Biochemist: A phenylalanine sits on a target strand, amid a largely nonpolar patch. How does our minibinder meet it?

The target, a gammaproteobacterial RTX toxin-activating lysine-acyltransferase: MFTKNILPAIQHDQYILLMRDEFPVAFCSWANLTLTNEVKYVRDVTSLTFEDWNSGERKWLIDWIAPFGDNNTLYRYMRKKFPNEVFRAIRVYPGSTEAKIIHVQGGQINKFTAKKLIQQYQEELIQVLNNHKKIVRG

The starting binder: NKIDKLYNKAAKDIFKWYEEKQKKDPKGQPIIDSIFLNGVRILIRMKKDPKLAKKYLKRLAKFFEPYSKELSEELKKLLKEL

Folding the sequences together gives this model.
């Protein structure tokens, strides 16, 4: 559905492809967004341009493909790669018309610091979205 | 520069194929994801070693042939530009 999301990730080198022996087993990608661009992304997951992918400091997990049970391995890689950051992702559960924002923190960031940062980002996002109607809830 | 353009076209075609498969089967199948990840692996190799672009583009076309004749033929057309 979103060809634009995969291509920018590879071109920006903002992805992880996990290999087990000779076989690729998982892939994830991330974008670094400004507030403006994350509002755009939350409103329309197809909206990010190539330049948006590395425009700011707010990290969003974009693609996550782990068909062979390697979710935890990929998760640990991300926590180690960005140990002092928080990340967000949009998740749509089966049977739901609503998307949820999930939050992940790096492996070394202080729990209180991460919580405050997540709360700050959520408040800023909700404030802007209220001006334009819909709120995506995590 | 020409290699970058061919890379972008190949990546676009493969991602379009993947999107169409995901739309046709919204739950997704492990086999479709697996095929896609193998395509992504070859694309990454092509991008990181452009001197071997012809080799990797041939590999992409051959790899996708049993899964999509249309995609394989599109990739073969890109080979003619090399």
């Amino acid at each position: 559905m979103f060809t634009k999301n995969i291509l920018p990730a590879i071109q920006h080198d903002q992805y992880i492809l996990l290999m087990r022996d000779e076989f690729p087993v998982a892939f994830c990608s991330w974008a670094n967004l400004t507030l403006t661009n994350e509002v755009k992304y939350v409103r329309d997951v197809t909206s990010l341009t190539f330049e948006d992918w590395n425009s700011g400091e707010r990290k969003w997990l974009i693609d996550w493909i782990a068909p062979f049970g390697d979710n935890n391995t990929l998760y640990r890689y991300m926590r180690k790669k960005f140990p002092n950051e928080v990340f967000r992702a949009i998740r749509v559960y089966p049977g739901s018309t609503e998307a949820k924002i999930i939050h992940v923190q790096g492996g070394q960031i202080n729990k209180f610091t991460a919580k405050k940062l997540i709360q700050q980002y959520q408040e800023e996002l909700i404030q802007v979205l209220n001006n334009h109607k819909k709120i995506v809830r995590g | 520069n020409k290699i970058d353009k061919l890379y972008n076209k190949a990546a676009k075609d493969i991602f379009k194929w993947y999107e169409e498969k995901q739309k046709k089967d919204p739950k997704g199948q492990p086999i479709i994801d697996s095929i896609f990840l193998n395509g992504v692996r070859i694309l990454i190799r092509m991008k990181k070693d452009p001197k071997l672009a012809k080799k990797y583009l041939k590999r992409l076309a051959k790899f996708f042939e049993p899964y999509s004749k249309e995609l394989s033929e599109e990739l073969k057309k890109l080979l003619k530009e090399l």

Structural biologist: That is F27. The binder's second helix covers it and neighboring target residues, while its first lies along the target's N-terminal stretch. All structures and binding effects here are computed, not measured, and may be mistaken.

Biochemist: Quick sanity check on F15H+L37F: gain, loss, or wash?

Structural biologist: A predicted loss. On the first helix, H15 adds a hydrogen bond to the target's T3 backbone. On the second, F37 keeps leucine's contacts around target F27 and also reaches L17 and P67. But binder D33 loses target I65, and binder K47 loses I10. The larger ring may displace its helix, though either mutation could be responsible.

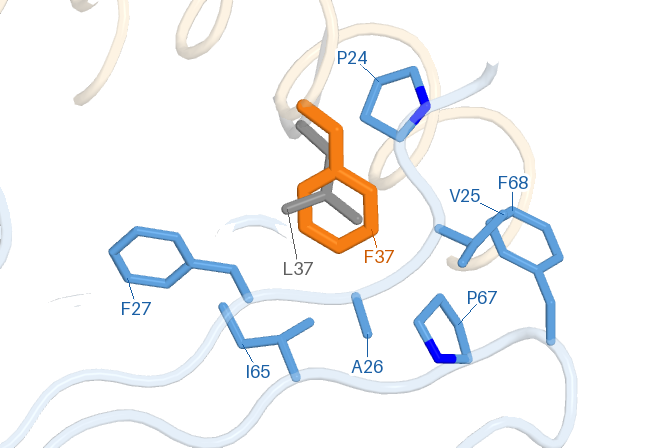
L37F near target P24, F27 and I65, with the old side chain gray, the new one orange and target residues blue. Throughout, dashed lines are the polar contacts of just the one model drawn; the text follows the consensus of the predictions, so the two can differ.

Biochemist: How should R41Y rank against the starting design?

Structural biologist: Above it, by prediction, so it becomes the incumbent. This second-helix arginine touches target L17, M19 and P24 and hydrogen-bonds to the E22 backbone. Tyrosine gives up that bond but keeps the nonpolar partners, which probably suit a ring better than a charged chain.

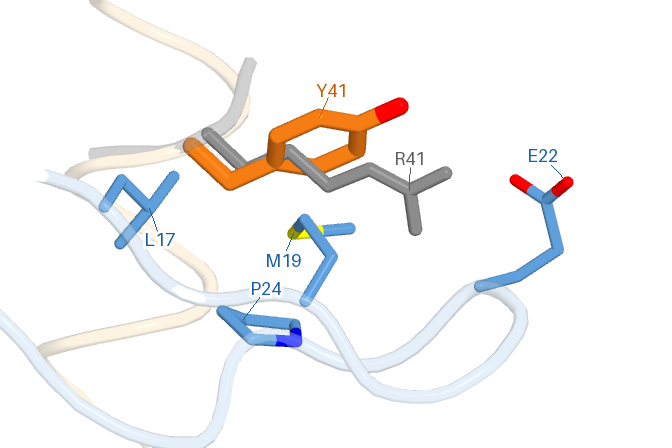
R41Y beside target L17, M19, E22 and P24.

Biochemist: Does F36L+N38Y weaken binding?

Structural biologist: No, it is predicted to strengthen it, and both second-helix mutations carry forward. F36 rests against target I6 and I65, whereas leucine only grazes those and M1. Y38 retains asparagine's contact with target P24, plausibly offering the proline a broader face. Binder A11 and F15 also pick up target L7. Neither mutation can take sole credit.

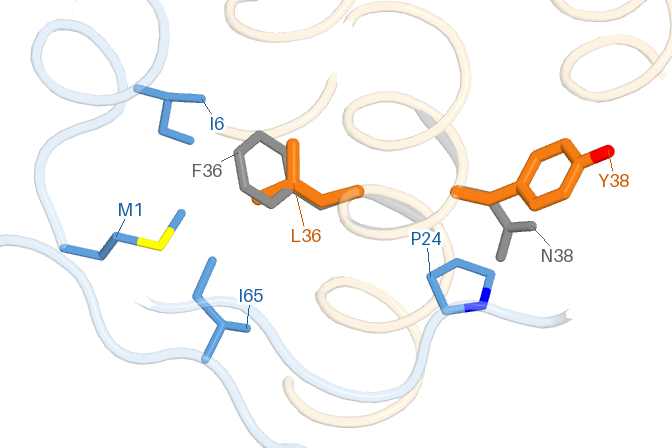
F36L+N38Y with target M1, I6, P24 and I65.

Biochemist: Is S34G+L79E a gain, a loss, or a wash?

Structural biologist: A computed gain, giving a new incumbent. On the second helix, serine touches target F68, while glycine merely brushes P67 and F68. Position 79, on the fourth helix, makes no lasting target contact either way. Binder E19 and Q22 gain hydrogen bonds to the backbones of target T3 and M1, respectively. Perhaps losing the serine lets the binder settle differently, but the mutations' effects aren't separated.

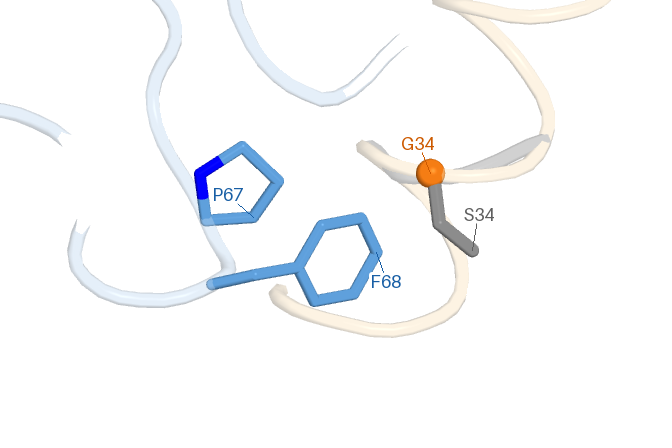
S34G next to target P67 and F68.

Biochemist: Where does I14S+E19D rank against the incumbent?

Structural biologist: Far below, in the predictions. Both lie on the first helix. E19 hydrogen-bonds to target T3, and the shorter aspartate loses that hold. The binder shifts, bringing position 14 from outside the interface to target F23 and pulling Y7 and A11 off target L7. Lost reach could explain it, as could a helix less well supported without isoleucine.

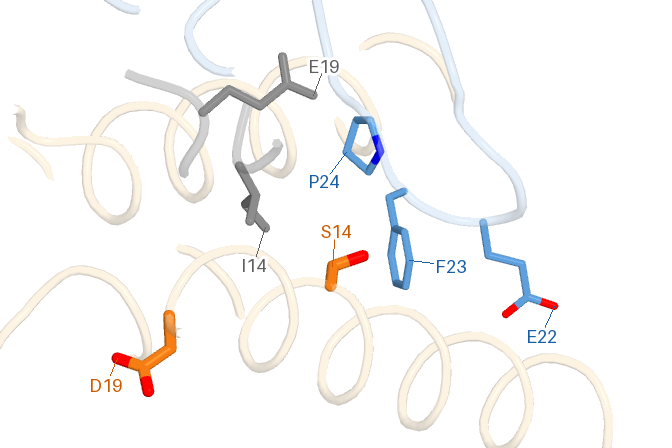
I14S+E19D with target E22, F23 and P24, the old binder overlaid on the new pose.

Biochemist: Does A11Q+L36F weaken binding?

Structural biologist: Yes, predicted binding falls sharply. Alanine's contact with target L7 disappears with glutamine, and position 36 trades target M1 for F2 and I65. The binder moves, and its F15 leaves target T3 and I6. Earlier designs accommodate F36, so I suspect the longer, polar glutamine, without being able to isolate it.

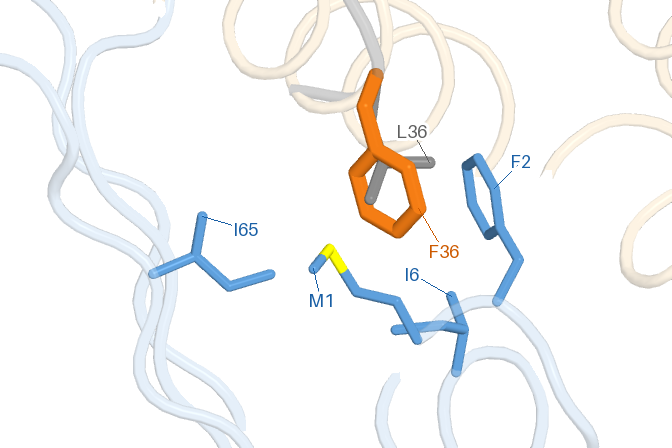
L36F among target M1, F2, I6 and I65.

Biochemist: Quick check on Y56L+E81L: gain, loss, or wash?

Structural biologist: A modelled loss. Position 56, on the third helix, stays clear of the target. L81, on the fourth, gains a contact with target L7, but binder E19 loses its bond to the T3 backbone. The mutations may disturb the binder's own packing, though the contacts leave that open.

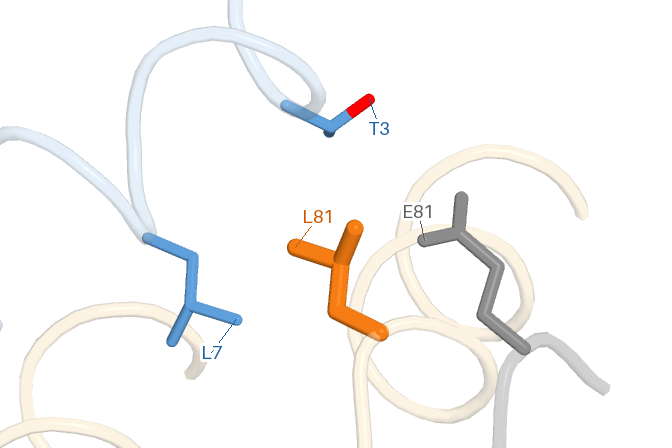
E81L near target T3 and L7, the old binder overlaid on the new pose.

Biochemist: How should V40I rank?

Structural biologist: Level with the incumbent by prediction, so valine stays. Both branched, nonpolar side chains reach from the second helix to target I6 and F27. The extra carbon apparently fits without adding much.

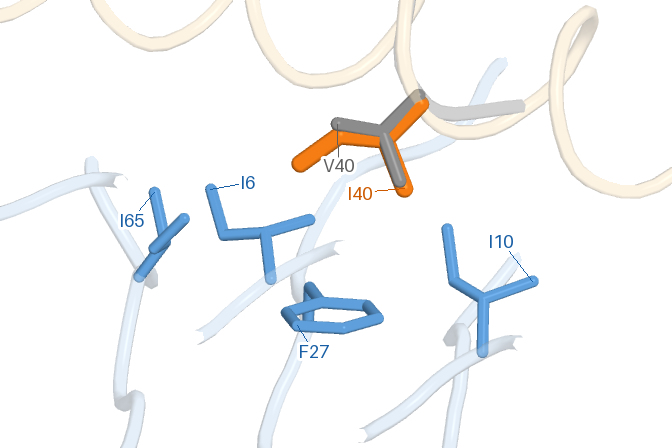
V40I facing target I6, I10, F27 and I65.

Biochemist: Does V40K weaken binding?

Structural biologist: Yes, drastically in the prediction, with no reliable bound arrangement. Lysine would bring a long, charged chain to where valine meets target I6 and F27, and burying that charge is probably too costly.

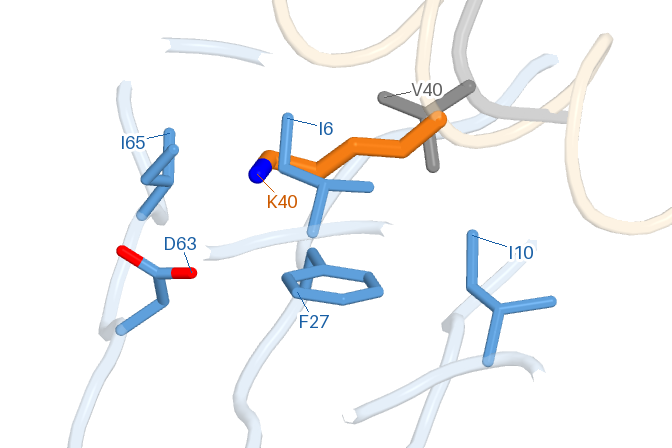
V40K with target I6, I10, F27, D63 and I65.

Biochemist: And F15I: gain, loss, or wash?

Structural biologist: A predicted loss. Phenylalanine spans target T3, I6 and L7, whereas isoleucine touches only K4. Binder Y18 and Q22 also let go of target M1. Being nonpolar seems insufficient here; the ring's breadth probably matters.

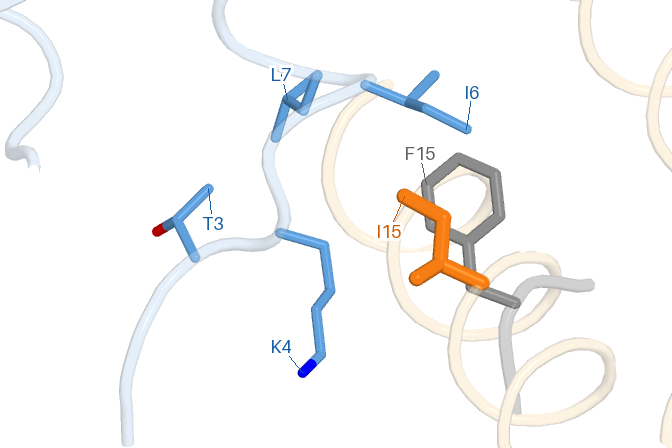
F15I beside target T3, K4, I6 and L7.

Biochemist: Where should A10V+L82A rank?

Structural biologist: About level in the predictions, so the incumbent stands. Neither position, on the first helix and at the C-terminus, touches the target consistently. Binder E19 loosens from target T3 while binder Y38 gains F23 and P30 gains P67, changes that may offset each other.

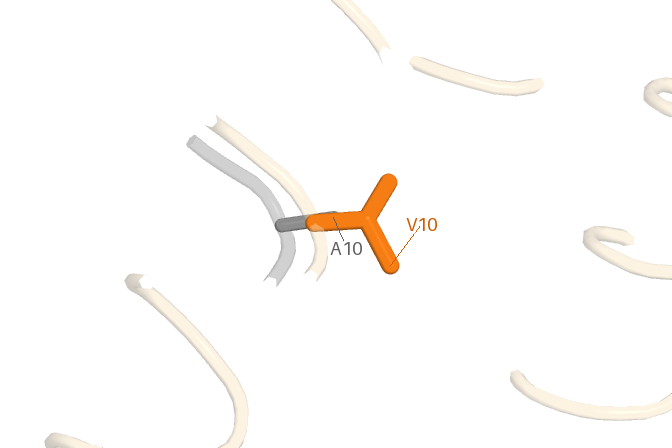
A10V, with no target residue close enough to draw.

Biochemist: Does Q22R weaken binding?

Structural biologist: No, predicted binding looks about unchanged, and glutamine stays. Arginine gives up both the contact with target M1 and the hydrogen bond to its backbone, suggesting that this first-helix link is dispensable.

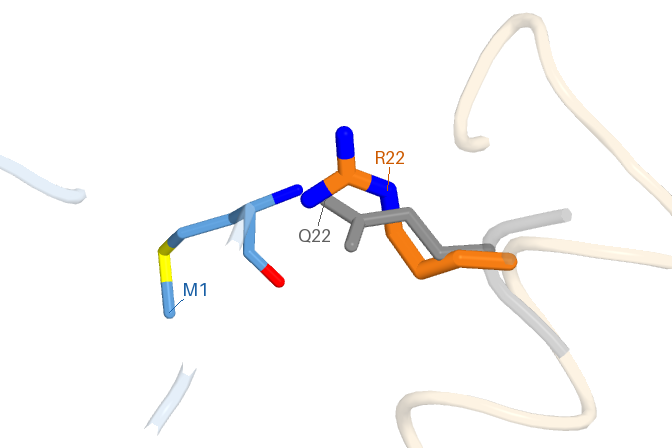
Q22R near target M1.

Biochemist: Sanity check on A11Y+K47H: gain, loss, or wash?

Structural biologist: A computed loss. On the second helix, H47 keeps lysine's partners, target I10 and Q11. Y11 extends beyond target L7 to K4 and I6 and hydrogen-bonds to the T3 backbone. However, binder F15 loses target I6 and L7, so the tyrosine may be crowding out its neighbor. Histidine could contribute too.

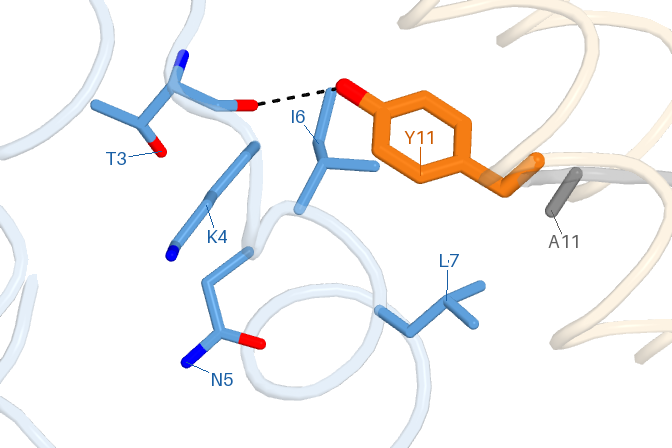
A11Y alongside target T3, K4, N5, I6 and L7.

Biochemist: How should F15I+G34Q rank against the incumbent?

Structural biologist: Below it, by prediction. Q34 meets target P67 and F68 more fully than glycine does, but I15 again misses I6 and L7, touching T3 and K4. Binder E19 and Q22 lose their bonds to the target backbone. F15I already fares worse alone, so glutamine's own effect is unclear.

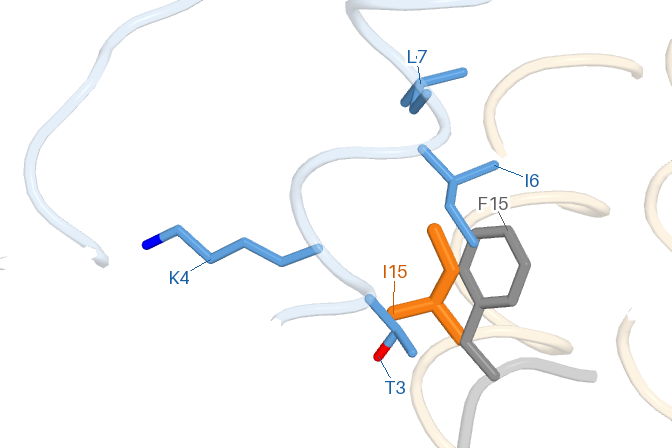
F15I with target T3, K4, I6 and L7.

Biochemist: Does D33I+L37Y weaken binding?

Structural biologist: Yes, severely by prediction, and no dependable binding mode emerges. In the incumbent, D33 lies against target I65 and P67, and L37 nestles among P24 through F27, I65 and P67. Tyrosine's bulk and hydroxyl may not fit that hollow, although replacing the aspartate could also matter.

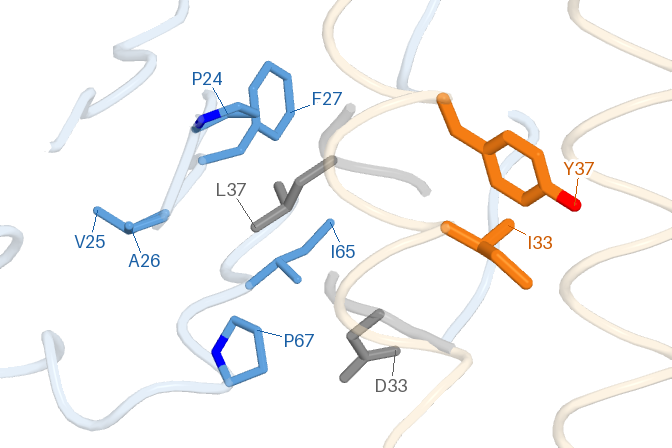
D33I+L37Y near target P24, F27, I65 and P67, the variant overlaid on the earlier design's pose.

Biochemist: Y7M+L37K: gain, loss, or wash?

Structural biologist: A large predicted loss, without a trustworthy pose. Methionine replaces the first-helix ring touching target L7, and lysine brings charge into leucine's nonpolar hollow. The charge is the likelier culprit, though the mutations come together.

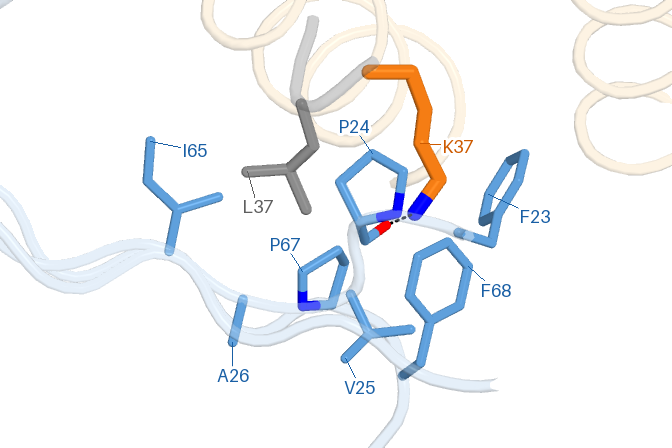
L37K with target F23, P24, V25, A26, I65, P67 and F68.

Biochemist: Which design is best overall?

Structural biologist: The incumbent, S34G+F36L+N38Y+R41Y+L79E, is predicted to bind far better than the start, with a confidently modelled interface.

Its sequence: NKIDKLYNKAAKDIFKWYEEKQKKDPKGQPIIDGILLYGVYILIRMKKDPKLAKKYLKRLAKFFEPYSKELSEELKKLEKEL

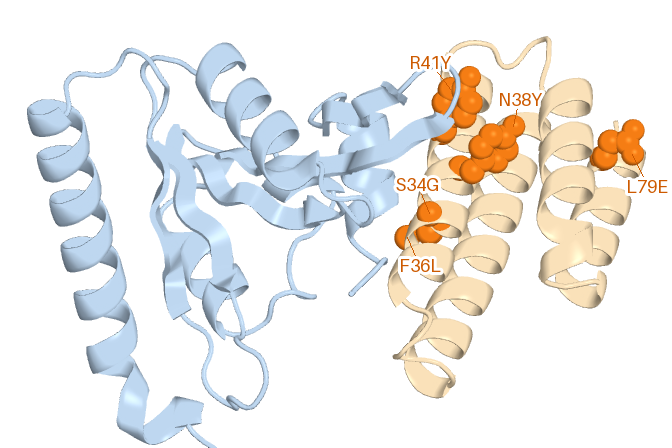
The final complex, target pale blue and binder pale orange, with side chains that differ from the start as orange spheres.

Biochemist: So what does this target want from a binder?

Structural biologist: The predictions favor a nonpolar second-helix face: leucine at 37 in the hollow by target F27, valine or isoleucine at 40, and tyrosine at 41 over target L17, M19 and P24. Binder I44 and K47 extend that face to target I10. G34, L36, Y38 and E79 are supported only in pairs.

On the first helix, they favor a broad phenylalanine at 15 across target T3, I6 and L7, probably with a small residue at 11 and glutamate's reach at 19. They argue against lysine at 40 and, less directly, against charge or rings at 37 and against added contacts that displace existing ones.